The starting design is an 86-residue helical minibinder that lies against large ribosomal subunit protein uL23 from Bacillota, mainly through its fourth helix. All structures and binding effects here are computed rather than measured, and they may be mistaken.

Target sequence: MRLPQDIILKPHITEKSNMEIAAGKYTFVVDINSTKTEIKKAVEALFSVKVLQVNTMKYEGKVKRNGVHEGPRADWKKAVVKIDTDPKPESYLTKGGKAVSNNKKYKSSIEEFGVAQ

Starting design: SMVRMMLRELVRAAEREPGFREEARVFRRIYDSGEVDLRELRRELKIALRKWKRPALGNSRIFRVRIHMKAVLGPVEEQMEAEAAQ

Predicted complex (target, then binder):
Amino acid sequence: MRLPQDIILKPHITEKSNMEIAAGKYTFVVDINSTKTEIKKAVEALFSVKVLQVNTMKYEGKVKRNGVHEGPRADWKKAVVKIDTDPKPESYLTKGGKAVSNNKKYKSSIEEFGVAQ
Amino acid sequence: SMVRMMLRELVRAAEREPGFREEARVFRRIYDSGEVDLRELRRELKIALRKWKRPALGNSRIFRVRIHMKAVLGPVEEQMEAEAAQ
Repeated sequence: MRLPQDIILKPHITEKSNMEIAAGKYTFVVDINSTKTEIKKAVEALFSVKVLQVNTMKYEGKVKRNGVHEGPRADWKKAVVKIDTDPKPESYLTKGGKAVSNNKKYKSSIEEFGVAQ
Repeated sequence: SMVRMMLRELVRAAEREPGFREEARVFRRIYDSGEVDLRELRRELKIALRKWKRPALGNSRIFRVRIHMKAVLGPVEEQMEAEAAQ
């Protein structure tokens, strides 16, 4: 079992990814070996949001000399995560007509990207 | 337990970061006390999560420690809810 903190590594913040936040899309650097399903569950567990879609892109690290150490820079993976920005709790009625809500409350945004433009 | 395992990872992550010395000391004490006081841990997590929200926006090392805190908070709240239901 991989823990959510092992999957979601850091935010990936560029001018493009910041603009995508308005459409409910958040971009992360994720573990290179993670799957879309693992990323979805990790984001939902960490940020209490409903994830609708995950798109991933893998980037190959270049082979370079860096100071006295030789070796490739690590490959890395980017994930663009689309969340439901207007989530609704599920509600149902009992036979007696009393409303019972499934009180899973999802947030409408990921606060760690607390965007002030 | 899930809480104890994730708290161990948080303690390790916080101890690696000089800016988190105070938080690491608190979390280490809670971890080392044996039976984890869930209410104390939840309180300390929420305090630290609020303190470090803004600094994490531009610093991936701070973001990483904060992510460990969020990963602990979920299981803590689940375990507290389960215990209250008994």

On binder helix 4, Phe63 rests on the target strand at Leu9, Lys10 and Pro11, and Arg64 hydrogen-bonds to the target backbone at Gln5 and Ile8. The binder's Ile67 and Lys70 cover target Leu46 and Phe47, while its Arg66 and Lys70 both form salt bridges with target Glu112. Helices 1 and 3 add contacts at the edges. Each design is made from the parent sequence, meaning the best one so far, and compared with it.

The first design is M6S/L57F/K70L. In the parent, Met6 touches target Leu3, Leu57 touches target Glu112, and Lys70 spans target Leu46, Phe47 and Glu112. Predicted binding is about the same. Ser6 gives up Leu3 and Leu70 loses the salt bridge, but Phe57 reaches target Ile13 and Val115, so gains and losses may cancel.

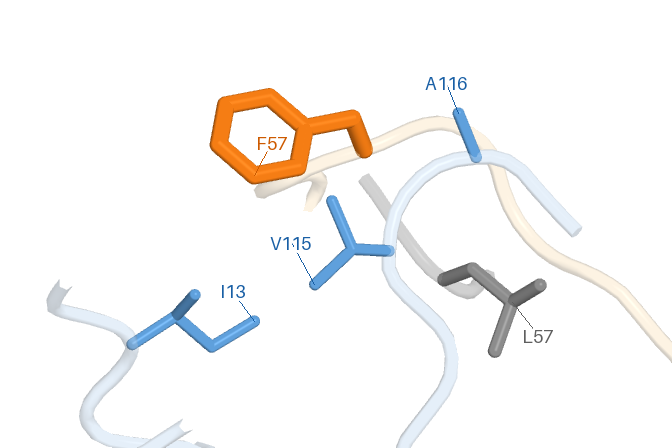
L57F near target Ile13, Val115 and Ala116, with the old binder laid onto the new pose, the old side chain gray, the new one orange and target residues blue. Dashes in these pictures mark polar contacts in a single prediction; some don't hold up in repeat predictions, and the text doesn't count them.

S60A removes the hydroxyl from a helix 4 serine that grazes target Lys10. The design is expected to bind much like the parent. Ala60 sits more snugly against Lys10, apparently too small a gain to matter.

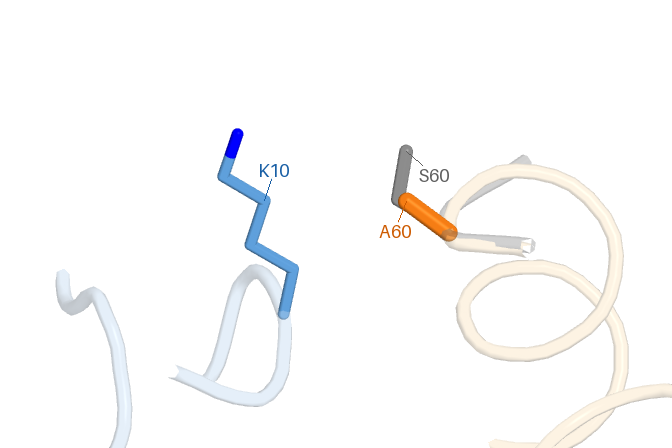
S60A beside target Lys10.

E9H/R66K/A71F changes the arginine paired with target Glu112 and two lightly engaged residues, Glu9 near target Leu3 and Gln5, and Ala71 near target Gln5 and Leu46. It is predicted to weaken binding greatly. No reliable pose emerges, so there are no new contacts to read. A phenyl ring may be too large for position 71, but the other mutations could contribute.

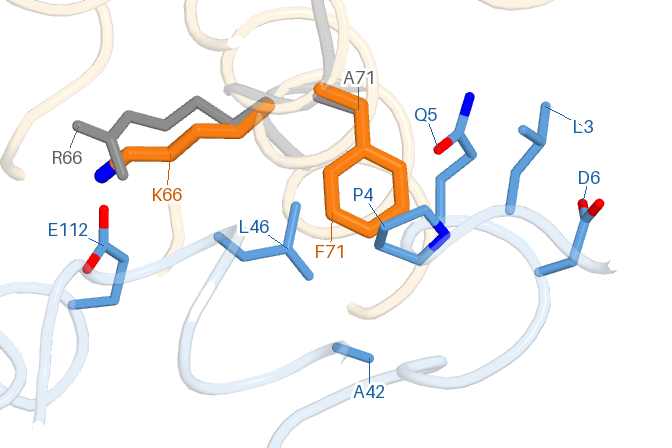
A71F and R66K laid onto the parent's pose, near target Gln5, Leu46 and Glu112.

R66Y alone replaces that same arginine, the salt-bridge partner of target Glu112. This design is expected to be a much stronger binder, and it becomes the parent sequence. Tyr66 both hydrogen-bonds to Glu112 and lies against it. Elsewhere, binder Lys53 gains target Glu112 and Leu57 gains target Pro11, while Met6 loosens from target Leu3. The ring probably offers a firmer packing surface while keeping a polar partner for the carboxylate, whose charge binder Lys70 still balances.

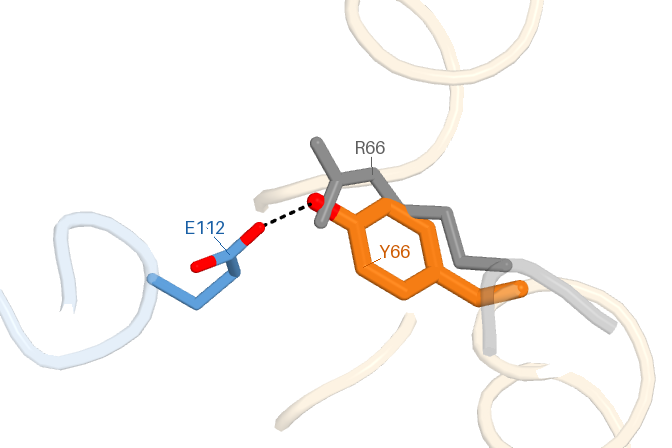
R66Y beside target Glu112.

In M6L/L57M/I67D, the outgoing Met6 skims the target, Leu57 lies on target Pro11 and Ile13, and Ile67 sits against target Gln5, Leu46 and Phe47. The combination is predicted to weaken binding severely, and the binder cannot be placed with confidence. Asp67 is the likeliest cause, since burying a carboxylate against hydrophobic side chains is costly, though it is not tested alone.

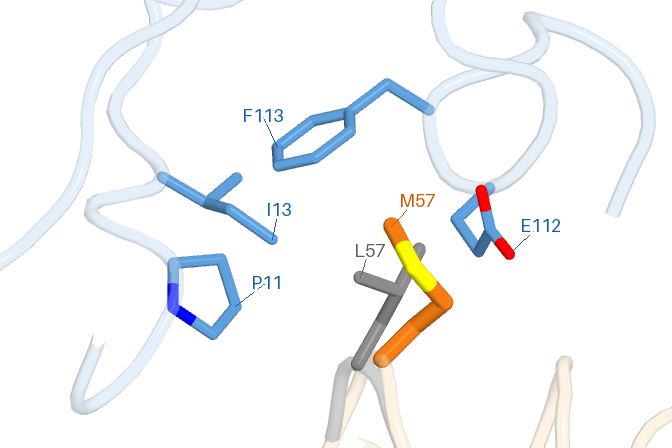
L57M laid onto the parent's pose, with target Pro11, Ile13, Glu112 and Phe113.

Y66K puts a positive charge where the tyrosine holds target Glu112. The result is expected to be a weaker binder. Lys66 hardly reaches the glutamate, and binder Lys53 loses its packing against target Glu111 and Glu112. With both arginine and lysine behind tyrosine, fit seems to count for more here than opposite charge.

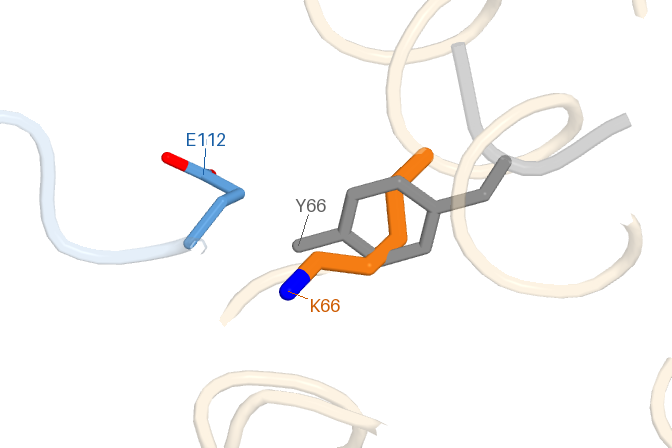
Y66K beside target Glu112.

L57H exchanges the helix 3 leucine on target Pro11 and Ile13 for a polar ring. It is predicted to weaken binding. His57 leaves both residues for target Phe113, and is probably a poorer match than leucine for this nonpolar surface.

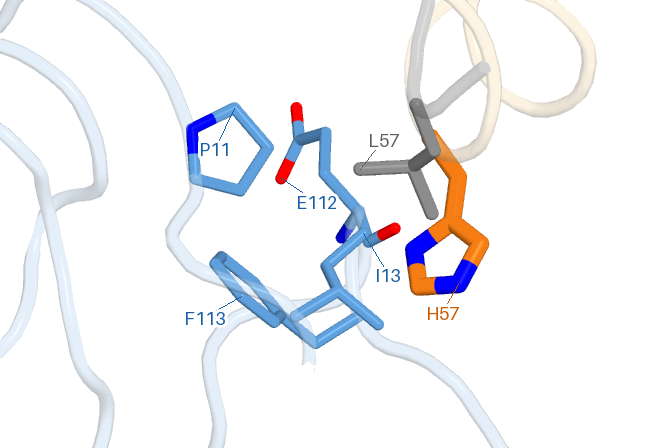
L57H among target Pro11, Ile13, Glu112 and Phe113.

F63L/R64F/H68S alters three helix 4 residues: Phe63 on the target strand, Arg64 bonded to the target backbone at Gln5, Ile8 and Leu9, and His68 against target Gln5. A far weaker binder is expected, with no dependable pose. Leucine offers less surface and phenylalanine cannot donate arginine's hydrogen bonds, but the three effects cannot be separated.

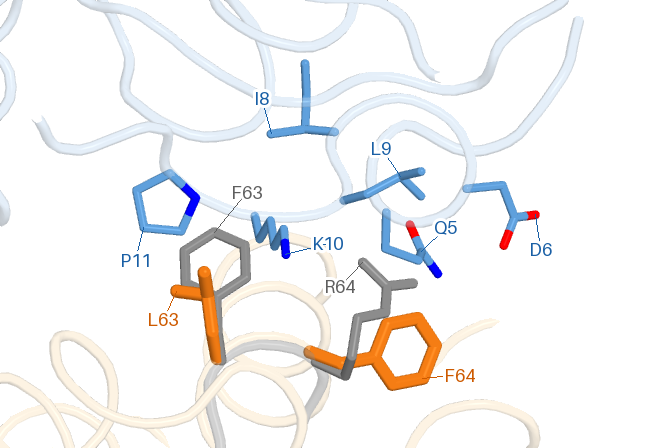
R64F and F63L laid onto the parent's pose, along target Gln5 and Ile8 through Pro11.

R54Y/F63I changes Arg54, which has no consistent target partner, and Phe63, which covers target Leu9, Lys10 and Pro11. The pair is predicted to weaken binding. Tyr54 also stays free, whereas Ile63 keeps only Pro11, and binder Leu57 and Ile67 lose target Pro11 and Phe47, respectively. This suggests that a short, branched side chain cannot cover the strand as the ring does.

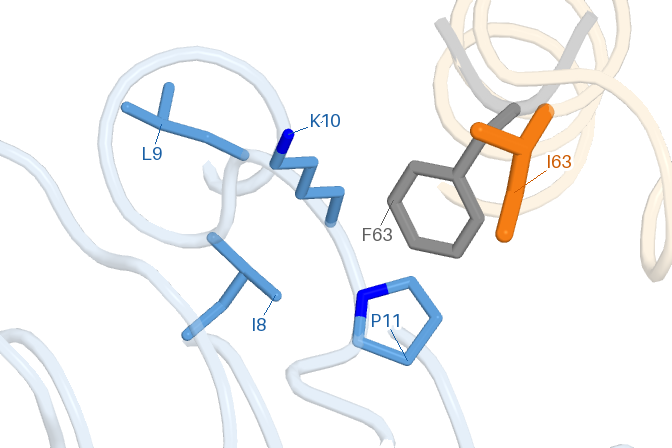
F63I with target Ile8, Leu9, Lys10 and Pro11.

L57P/R64K/A71S replaces the leucine on target Pro11 and Ile13, the arginine on the target backbone and the alanine against target Gln5. Expected binding is essentially unchanged. Pro57 meets target Glu112, and Lys64 makes no lasting contact. Ser71 touches target Pro4, and both it and binder His68 hydrogen-bond to target Gln5, which may offset the losses.

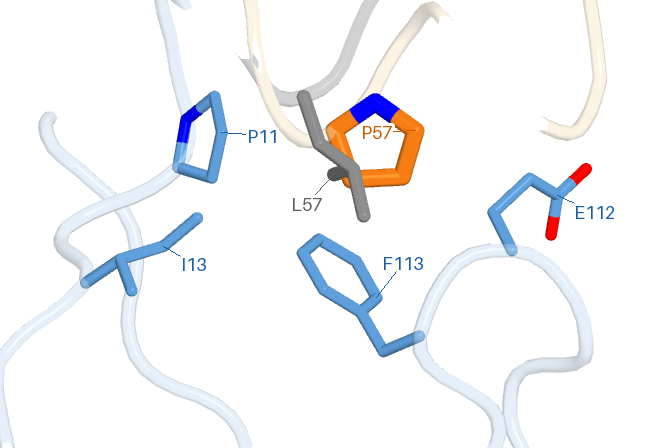
L57P near target Pro11, Ile13, Glu112 and Phe113.

R54K/R64K shortens the free Arg54 and the backbone-bonded Arg64 while keeping both charges. It is predicted to leave binding about where it was. Neither lysine settles on the target, and binder Phe63 picks up target Ile8. Arg64's hydrogen bonds thus seem more dispensable than they look, at least when lysine stands in.

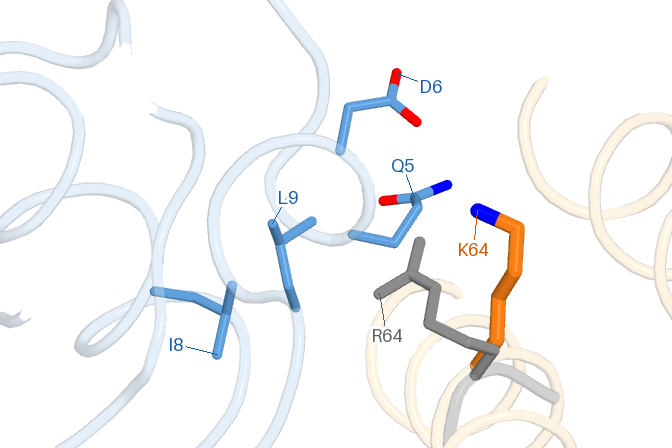
R64K near target Gln5, Asp6, Ile8 and Leu9.

K53T trims the helix 3 lysine that lies along target Glu111 and Glu112. No real change in binding is predicted. Thr53 retains only Glu112, implying that a positive charge here adds little despite the acidic neighbors.

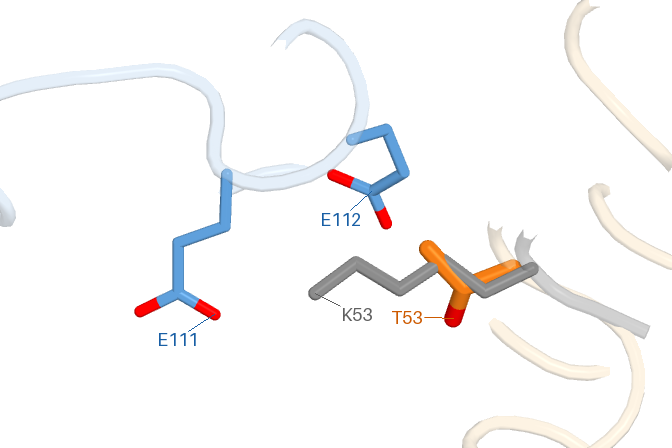
K53T beside target Glu111 and Glu112.

R54F/K70R changes the unengaged Arg54 together with Lys70, which lies over target Leu46 and Phe47 and pairs with target Glu112. This is expected to be a weaker binder. Phe54 finds target Ile13, and Arg70 keeps the salt bridge but loses Phe47, remaining near the like charge of target Lys107. Binder Lys53 also leaves the two glutamates, and Leu57 leaves target Pro11. The lost packing may outweigh the gains, and either mutation could be responsible.

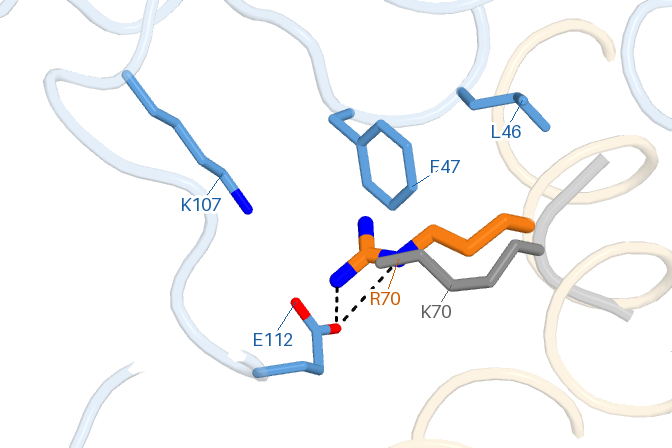
K70R among target Leu46, Phe47, Lys107 and Glu112.

K53Y/F63L/A71K replaces the lysine along the target glutamates, the ring on the target strand and the alanine against target Gln5. It is predicted to weaken binding sharply, and the modelled placement is too uncertain to interpret. Loss of the ring at 63 and crowding at 71 are both plausible causes.

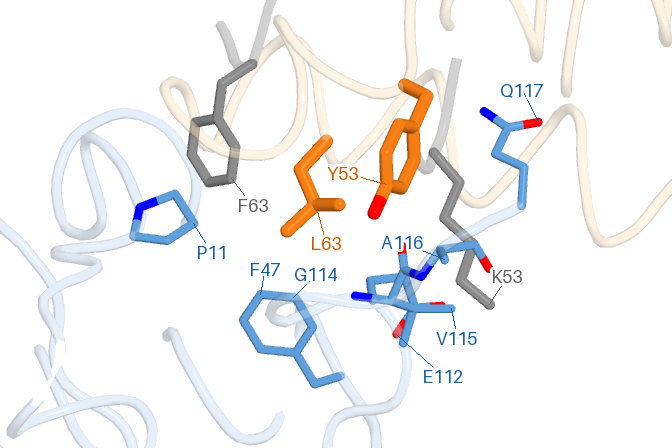
K53Y and F63L, with target residues including Pro11, Phe47, Glu112 and Val115.

M6F/K53M changes Met6, which only brushes target Leu3 and Gln5, and Lys53 on target Glu111 and Glu112. The pair is predicted to strengthen binding and is carried into the parent sequence. Phe6 nestles against target Leu3 and Pro4, Met53 keeps both glutamate contacts without a charge, and binder Leu57 adds target Glu112. Better packing at the edges is a reasonable explanation, though neither mutation can take the credit alone.

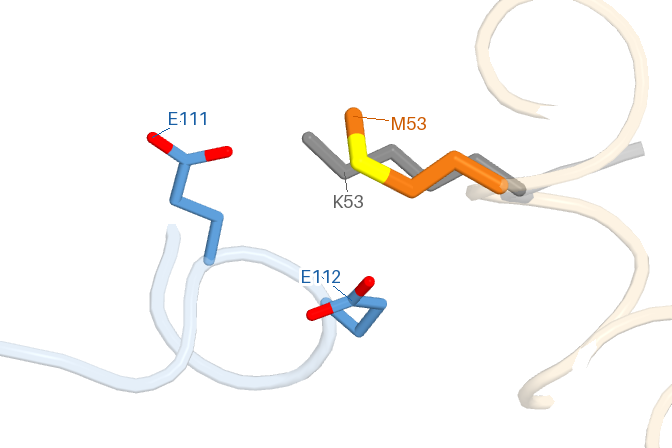
K53M beside target Glu111 and Glu112.

M5E/F6N/A71G replaces that new ring on target Leu3 and Pro4, along with Met5, marginally touching target Leu3, and Ala71, now just skimming target Gln5 and Leu46. This design is expected to be a stronger binder, and all three mutations pass into the parent sequence. Asn6 hydrogen-bonds to target Gln5 and binder Glu9 settles on target Leu3, while Glu5 and Gly71 make little contact. Removing the methyl at 71 may give helix 1 room to make these interactions.

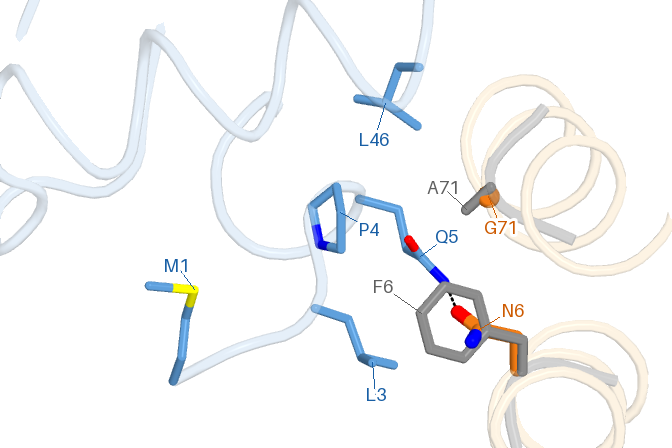
F6N and A71G near target Leu3, Pro4, Gln5 and Leu46.

G71V adds a branched side chain where glycine lies close to target Gln5 and Leu46. It is predicted to weaken binding. Val71 reaches target Pro4 and a few contacts appear elsewhere, but the binder loses the hydrogen bonds from Asn6 to target Gln5 and from Arg64 to target Ile8, as well as Glu9's packing on target Leu3. The added bulk seems to shift how the binder sits.

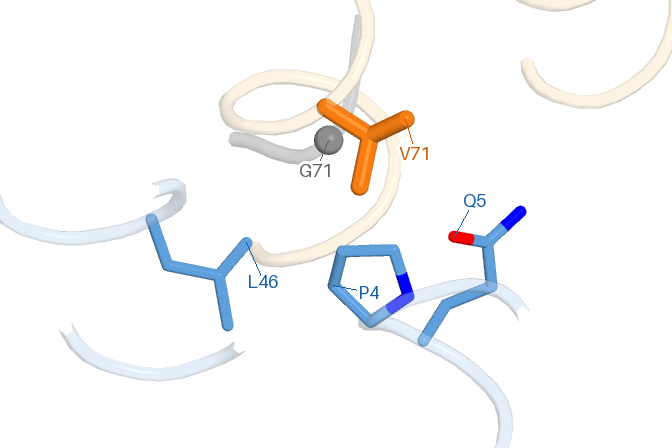
G71V with target Pro4, Gln5 and Leu46.

G71T puts a polar side chain of similar shape at the same spot by target Gln5 and Leu46. A much weaker binder is expected. Thr71 scarcely engages the target, and the same interactions disappear as with valine. Branching is again the suspect, although the contacts do not clearly explain why threonine costs more.

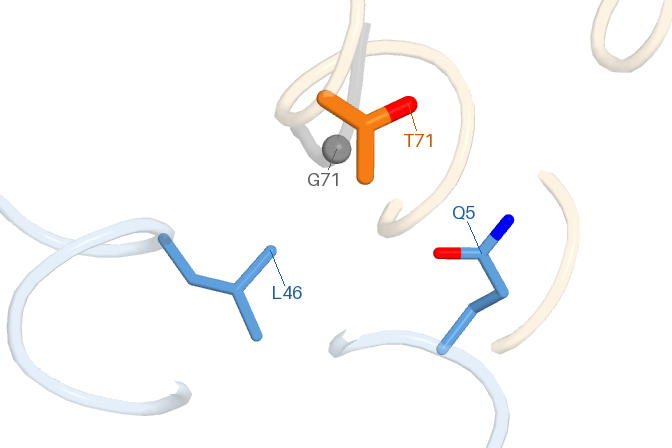
G71T with target Gln5 and Leu46.

E5Y/R64S/I67E changes Glu5 at the fringe near target Leu3, Arg64 on the target backbone, and Ile67 on target Gln5, Leu46 and Phe47. It is predicted to weaken binding drastically, leaving no trustworthy pose. As with Asp67, an acid facing the hydrophobic patch is a likely cause, perhaps compounded by losing the arginine.

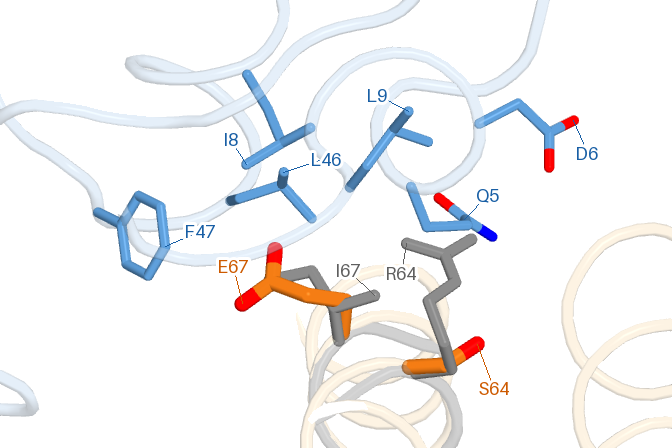
I67E and R64S laid onto the parent's pose, near target Gln5, Ile8, Leu9, Leu46 and Phe47.

The best design overall carries M5E/M6N/K53M/R66Y/A71G relative to the start. It is expected to be a far stronger binder than the starting design, and its interface is modelled with confidence.

Final design: SMVRENLRELVRAAEREPGFREEARVFRRIYDSGEVDLRELRRELKIALRKWMRPALGNSRIFRVYIHMKGVLGPVEEQMEAEAAQ

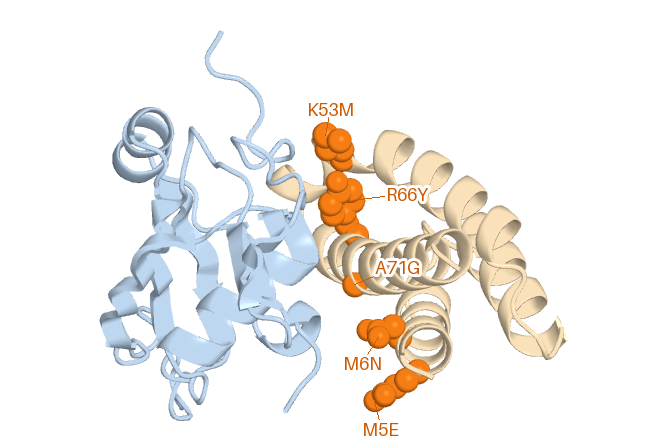
The whole final complex, with the target pale blue, the binder pale orange and side chains that differ from the start as orange spheres.

Against this target, the predictions favor a binder whose helix 4 carries the interface, with an aromatic ring at 63 over target Leu9 to Pro11, a hydrophobic residue at 67 on target Leu46 and Phe47, and tyrosine at 66 against target Glu112. The tyrosine has the clearest support, since single mutations place it above both arginine and lysine. Lys70 serves the hydrophobic patch and the glutamate together, though leucine is tolerated there in one combination. Position 64 accepts arginine or lysine.

At the edges, they favor Met53 along the target's acidic loop, a nonpolar residue at 57, and Asn6 bonded to target Gln5 with glycine at 71, although the evidence for Met53 and Asn6 comes from combined mutations. They argue directly against histidine at 57 and valine or threonine at 71. With less certainty, because other mutations came along, they also suggest avoiding acids at 67, smaller aliphatic side chains at 63 and large ones at 71.